Reshaping a nanobody against a Pirellulaceae carrier domain

The starting design was a nanobody modelled against a carrier domain-containing protein from Pirellulaceae. All structures and binding effects here were computed, not measured, and may be mistaken.

Target: MNSSEKITEIFAAVFQDLNDERPEEQQLEFDASTPLVGSRSSLDSIEMVTLLVNLETSLSESFGRPIRLSDEKAMSETRSPFKNIATLVAFATKVVETSNDD

Starting nanobody: QVQLQESGGGLVQAGGSLRLSCAASAAISSFDIVGWYRQAPGKERAAAAAASDPGDTSAADSVKGRFTISRDNAKNTVYLQMNSLKPEDTAVYYCAAIPLEGDFGLYWGQGTQVTVSS

The predicted pose of the binder on its target:
């Protein structure tokens, strides 16, 4: 399983934990185009902070090292990293690969 | 890289109040979401409060009604007003900022210790 597939599975699990706190009629799809920030997002501000904190924690545990979603090099190479699920997966993949750059 | 610097932590008695500040090195009007999260000893990190617009704030259930987040764009500062503090609020508090759509990344602060004694 490549890093992107592994990160997608981790994010899906973290995203499901968020959905578990939402009413059945307000469940969000884990879909590439699902928006995360801005006026089109159904996530409120605390849900988004919770998502990112939990994602960072789960990535760090899974890869066995500190993973920071604030990696400067990955940020400079990523366009609109928090726009939707697909862009966040791509950004997190870049962060993991950059932090492992020996 | 944008820098976030927390301040205002310290020791306070239960029932007391503190105001945390988070100074940003870039205009905070460029962030879609600002927030605070905390980590208590032996516990996982958890979001405490967040805001997307001046009038659009939210807080975790455990602190709702007691903690209020705000931002002052003119001062490039995010605040967390903490009232009616309890010993279980003891934690390191971290500021977070998530940019508007564009080429900006996620930013985390260094943290400030809050200790609530009974």
């Amino acid at each position: 399983m490549n890093s992107s597939e592994k990160i997608t599975e981790i994010f899906a699990a973290v995203f499901q934990d968020l959905n578990d706190e939402r009413p059945e009629e307000q469940q969000l799809e884990f879909d590439a185009s699902t928006p995360l920030v801005g006026s089109r997002s159904s996530l409120d501000s605390i849900e988004m902070v919770t998502l990112l904190v939990n994602l960072e924690t789960s990535l760090s545990e899974s890869f066995g090292r500190p993973i920071r979603l604030s990696d400067e090099k990955a940020m400079s190479e990523t366009r609109s990293p928090f726009k939707n699920i697909a862009t966040l997966v791509a950004f997190a993949t870049k962060v993991v690969e950059t932090s492992n750059d020996d | 890289q944008v820098q976030l610097q927390e301040s205002g932590g310290g020791l306070v008695q239960a029932g007391g109040s503190l105001r945390l500040s988070c100074a940003a090195s870039a205009a905070i009007s460029s962030f879609d979401i600002v927030g605070w999260y905390r980590q208590a000893p032996g516990k996982e990190r958890a979001a405490a409060a967040a805001a997307s617009d001046p009038g659009d704030t939210s807080a975790a259930d455990s602190v709702k009604g007691r903690f209020t987040i705000s931002r002052d764009n003119a001062k490039n500062t995010v605040y967390l007003q903490m009232n009616s503090l309890k010993p279980e609020d003891t934690a390191v508090y971290y500021c977070a900022a998530i940019p508007l759509e564009g080429d900006f990344g996620l930013y985390w602060g260094q943290g400030t210790q809050v200790t609530v004694s009974s």

Residues are numbered sequentially along each chain, without an antibody scheme. The nanobody lay along the target helix running from Ser45 to Thr57. Its Ile33, Ala47 and Ala50 covered the beginning, while Tyr37, Arg45 and Trp108 met the target's Val53 and Glu56. From CDR3, Ile98 and Leu106 touched the target's Leu52 and Phe82. Each variant was built on the best design so far, the incumbent, and compared with it.

1. Valine in place of Ala50, lysine in place of Gly102 and isoleucine in place of Leu106 together ranked far worse. No reliable pose emerged. All three original residues had touched the target, so crowding was plausible, but no single mutation could be blamed.

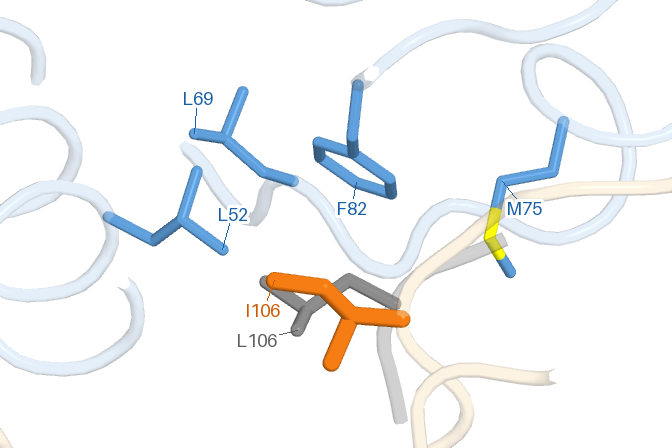
Isoleucine in place of Leu106 near the target's Leu52, Leu69 and Phe82, with old side chains gray, new ones orange and target residues blue. Throughout, dashed lines are the polar contacts of just the one model drawn; the text counts only contacts that most of the models share.

2. Tyrosine in place of Asp32 was predicted to bind worse. The aspartate, in CDR1, had hydrogen-bonded to the backbone of the target's Gly38, which a bulky ring may have been unable to do. The variant's pose was too uncertain to tell.

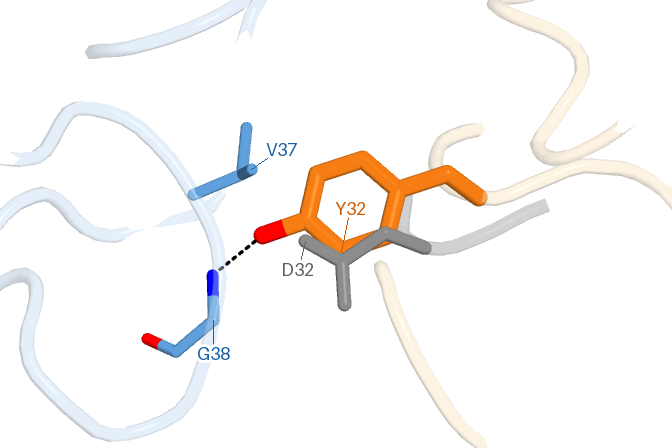
Tyrosine in place of Asp32, beside the target's Val37 and Gly38.

3. Tyrosine in place of Leu100 ranked better and became the incumbent. The leucine had made no lasting contact, whereas the ring lay against the target's Gly38, perhaps because a glycine leaves room for a flat side chain. The binder's Ile98 also reached the target's Met48, although Gly102 lost its bond to the backbone of the target's Ser80.

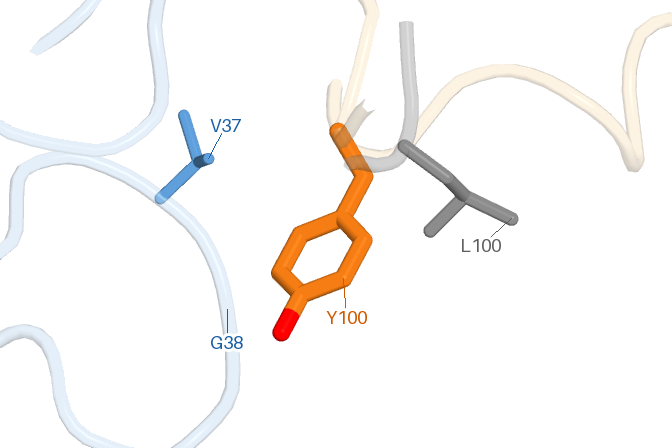
Tyrosine in place of Leu100, beside the target's Val37 and Gly38.

4. Leucine in place of Tyr100, with asparagine in place of Glu101, was predicted to be deleterious. The packing on the target's Gly38 disappeared, and the asparagine only grazed Ser80, where the glutamate had rested. Undoing the previous gain probably accounted for part of the decline.

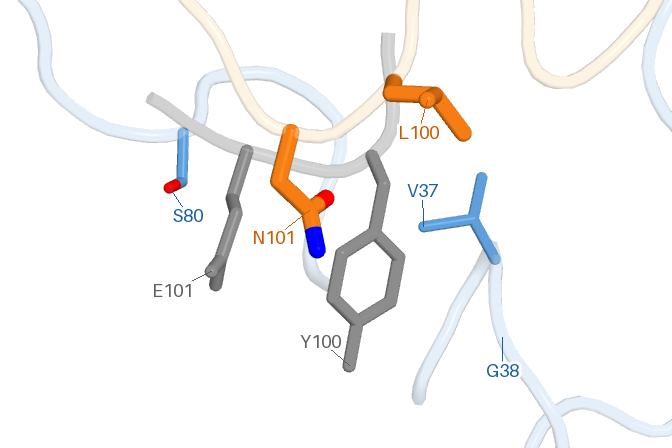
Leucine in place of Tyr100 and asparagine in place of Glu101, near the target's Val37, Gly38 and Ser80.

5. Proline in place of Phe104 ranked far worse, leaving no trustworthy pose. The phenylalanine had no steady target contact to lose, so the trouble may have lain in proline's restriction of this CDR3 backbone.

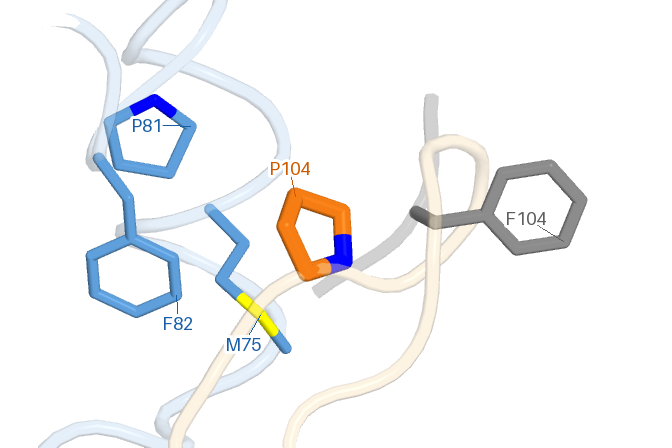
Proline in place of Phe104, near the target's Met75, Pro81 and Phe82.

6. Threonine in place of Asp32, tyrosine in place of Pro99 and glutamate in place of Tyr100 were predicted to destabilize the complex. Position 32 lost its hydrogen bond to the target's Gly38, and position 99 nearly let go of Phe82. The glutamate met the target's Val37 and Phe82, greasy neighbours that may have suited a charge poorly.

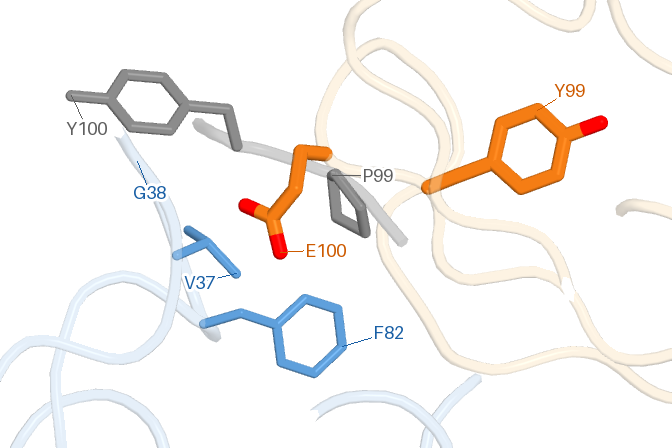
Tyrosine in place of Pro99 and glutamate in place of Tyr100, near the target's Val37, Gly38 and Phe82.

7. With arginine in place of Pro99 and prolines in place of Gly102 and Asp103, the design was predicted to bind better and became the incumbent. None of the new residues held the target firmly, but the pose shifted. Tyr100 now packed against the target's Met48 and Phe82, and Phe104 against Pro81, while Asp32 lost its hydrogen bond and the binder's Arg45 its salt bridge to Glu56. The trio may have worked by reshaping and stiffening the loop.

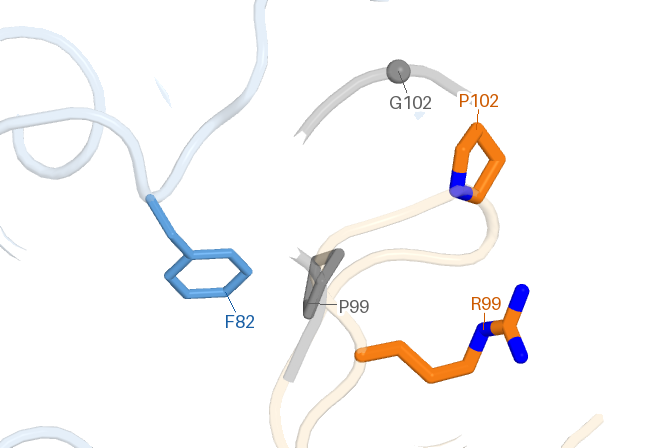
Arginine in place of Pro99 and proline in place of Gly102, with the target's Phe82.

8. Leucine in place of Phe31 ranked worse. Neither residue had a steady hold on the target, though Tyr100 slipped off the target's Met48. The contacts offered no clear explanation; the ring may have supported the nanobody's own loops.

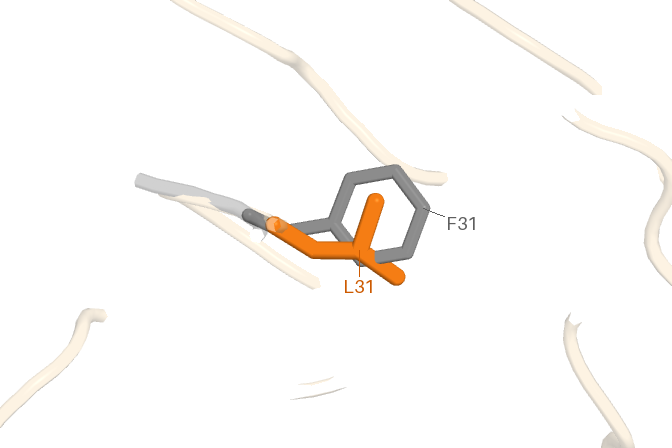
Leucine in place of Phe31, with no target residue close enough to draw.

9. Leucine in place of Ala50, phenylalanine in place of Leu106 and isoleucine in place of Tyr107 were predicted to bind far worse. No dependable pose was found. Ala50 had sat against the target's Ser45 and Ile46, Leu106 against Leu52, Val53 and Glu56, and Tyr107 against Ser70. Larger side chains at the first two sites may not have fitted.

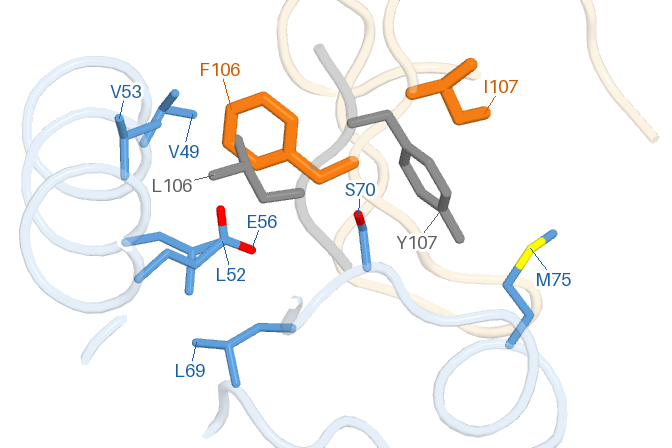
Phenylalanine in place of Leu106 and isoleucine in place of Tyr107, near the target's Leu52, Val53, Glu56, Leu69 and Ser70.

10. Proline in place of Phe104, now in the remodelled loop, was predicted to be neutral. The phenylalanine had touched the target's Ser80 and Pro81; the proline kept Pro81, reached Phe91 and made a backbone hydrogen bond with Asp71. Tyr100 left the target's Met48, perhaps offsetting this. The contrast with variant 5 suggested that proline's effect depended on the surrounding loop.

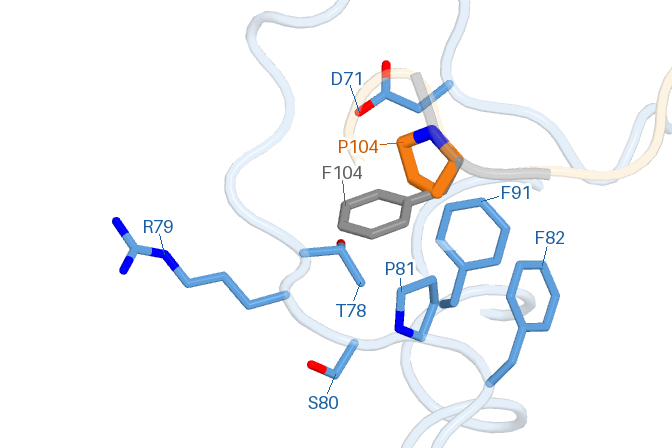
Proline in place of Phe104, among the target's Asp71, Ser80, Pro81 and Phe91.

11. Threonine in place of Ser58, together with proline in place of Phe104, ranked about level with the incumbent. The threonine kept the serine's packing on the target's Ile46, bonded to its backbone and reached Asp44, but the proline held only Pro81. Extra contacts in CDR2 thus brought no evident gain.

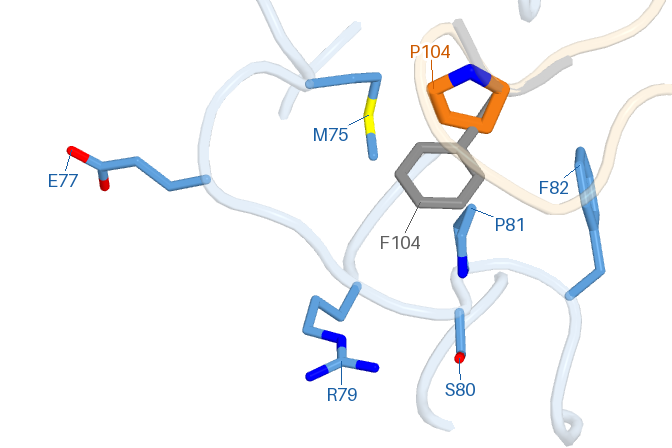
Proline in place of Phe104, near the target's Met75, Ser80, Pro81 and Phe82.

12. Histidines in place of Phe104 and Leu106 were predicted to be deleterious. His104 hydrogen-bonded to the backbone of the target's Met75 and Thr78, but His106 gave up the leucine's hold on Val53, Glu56 and Leu69. Ile98 also lost the target's Met48 and Val49. The new polar bonds apparently did not repay the lost packing.

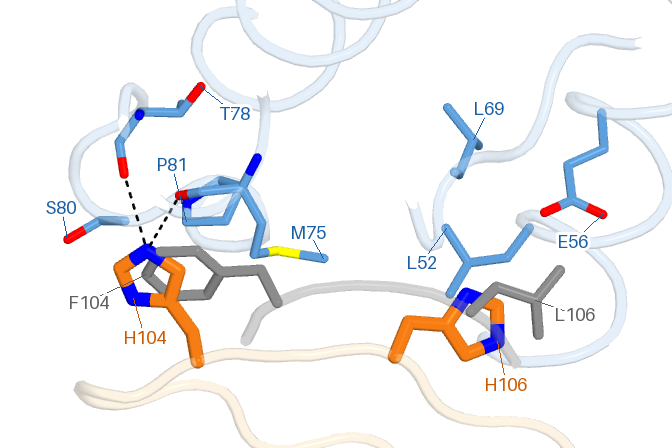
Histidines in place of Phe104 and Leu106, near the target's Leu52, Leu69, Met75 and Thr78.

13. Aspartate in place of Ser52 left the ranking essentially unchanged. Both residues merely brushed the target's Ser45, so this edge of CDR2 seemed to tolerate a charge.

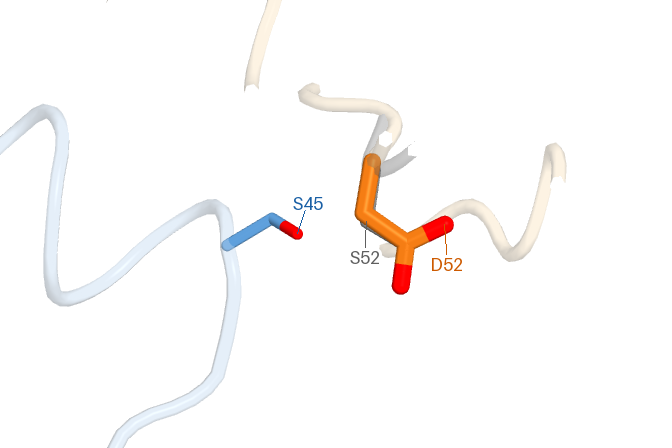
Aspartate in place of Ser52, beside the target's Ser45.

14. Leucine in place of Ile28 was predicted to be neutral. This conservative CDR1 mutation made no steady target contact before or after.

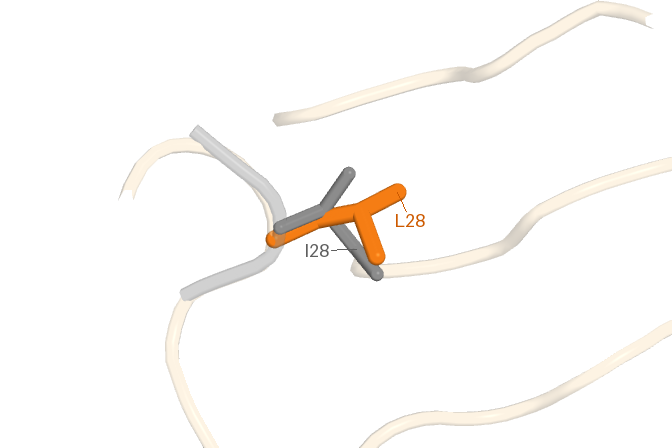
Leucine in place of Ile28, with no target residue close enough to draw.

15. Glycine in place of Glu101, with proline in place of Phe104, was predicted to stabilize the complex, and both were carried forward. Pro104 bonded to the backbone of the target's Asp71 and packed against Ala74, Pro81 and Phe91. Pro102 gained the target's Met75, Pro103 gained Glu72, and the Tyr100 backbone bonded to Ser80. Since Pro104 alone had been neutral, the glycine made the difference, though it made no steady contact itself. Its flexibility may have let the rigid prolines settle, or removing a negative charge near an acidic loop may have helped.

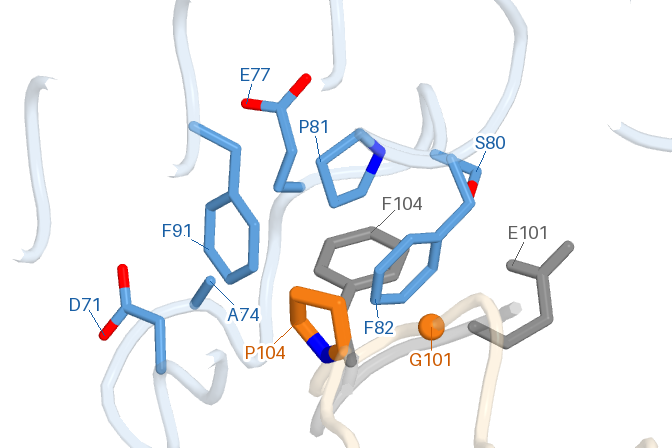
Glycine in place of Glu101 and proline in place of Phe104, near the target's Asp71, Ala74, Pro81 and Phe91.

16. Glycine in place of Pro102 and leucine in place of Gly105 ranked far worse. Position 102 lost its packing on the target's Met75 and Glu77, the leucine found no steady partner, and the backbone bonds from Tyr100 and Pro104 disappeared. Either mutation could have disturbed the loop's shape.

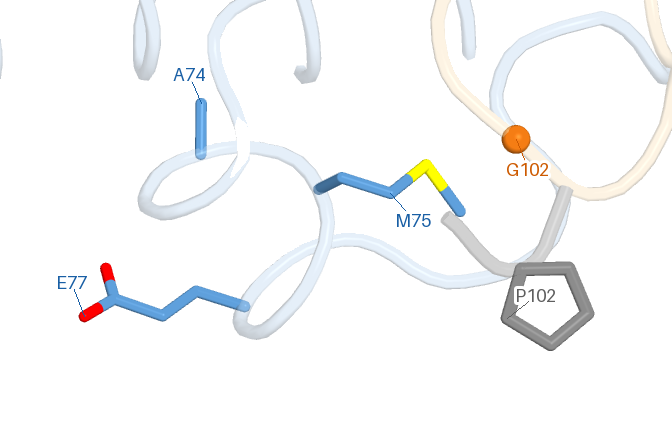
Glycine in place of Pro102, near the target's Ala74, Met75 and Glu77.

17. Leucine in place of Ile28, aspartate in place of Ser52 and alanine in place of Pro54 were together predicted to be neutral. Position 52 still only skimmed the target's Ser45, and the other two stayed out of steady contact.

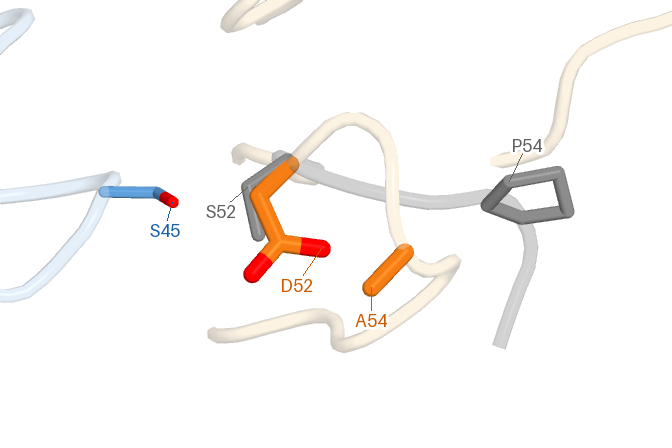
Aspartate in place of Ser52 and alanine in place of Pro54, with the target's Ser45.

Variant 15 was the best overall, ranking far better than the start, with a confidently modelled interface. Its mutations all lay in CDR3: Arg99, Tyr100, Gly101, Pro102, Pro103 and Pro104.

Final nanobody: QVQLQESGGGLVQAGGSLRLSCAASAAISSFDIVGWYRQAPGKERAAAAAASDPGDTSAADSVKGRFTISRDNAKNTVYLQMNSLKPEDTAVYYCAAIRYGPPPGLYWGQGTQVTVSS

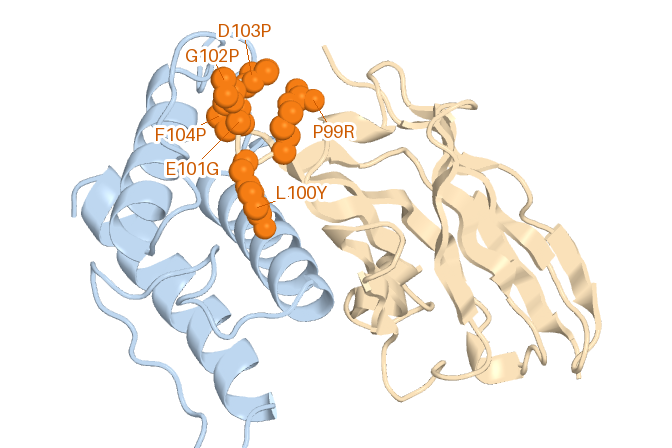
The final complex, with the target pale blue, the binder pale orange and side chains that differ from the start as orange spheres.

The predictions favored a binder that covered the target's helix with hydrophobic side chains: Ile33 and Ile98 around Met48, Tyr37 on Val53, Leu106 on Leu52 and Val53, and small alanines at 47 and 50 against Ile46. The binder's Arg45, Tyr107 and Trp108 added hydrogen bonds to the target's Thr57, Glu72 and Glu56, respectively.

Against the target's loops, they favored tyrosine at 100 on Val37 and Phe82, followed by a glycine and three prolines fitted to the surface around Met75 and Pro81, with backbone bonds anchoring CDR3 to Leu69, Asp71 and Ser80. They argued against leucine at 31, and against proline at 104 without the remodelled loop. Combinations that enlarged Ala50, replaced Leu106 or Tyr100, or changed Pro102 and Gly105 also ranked worse, while the mutations tried at 28, 52, 54 and 58 made little difference.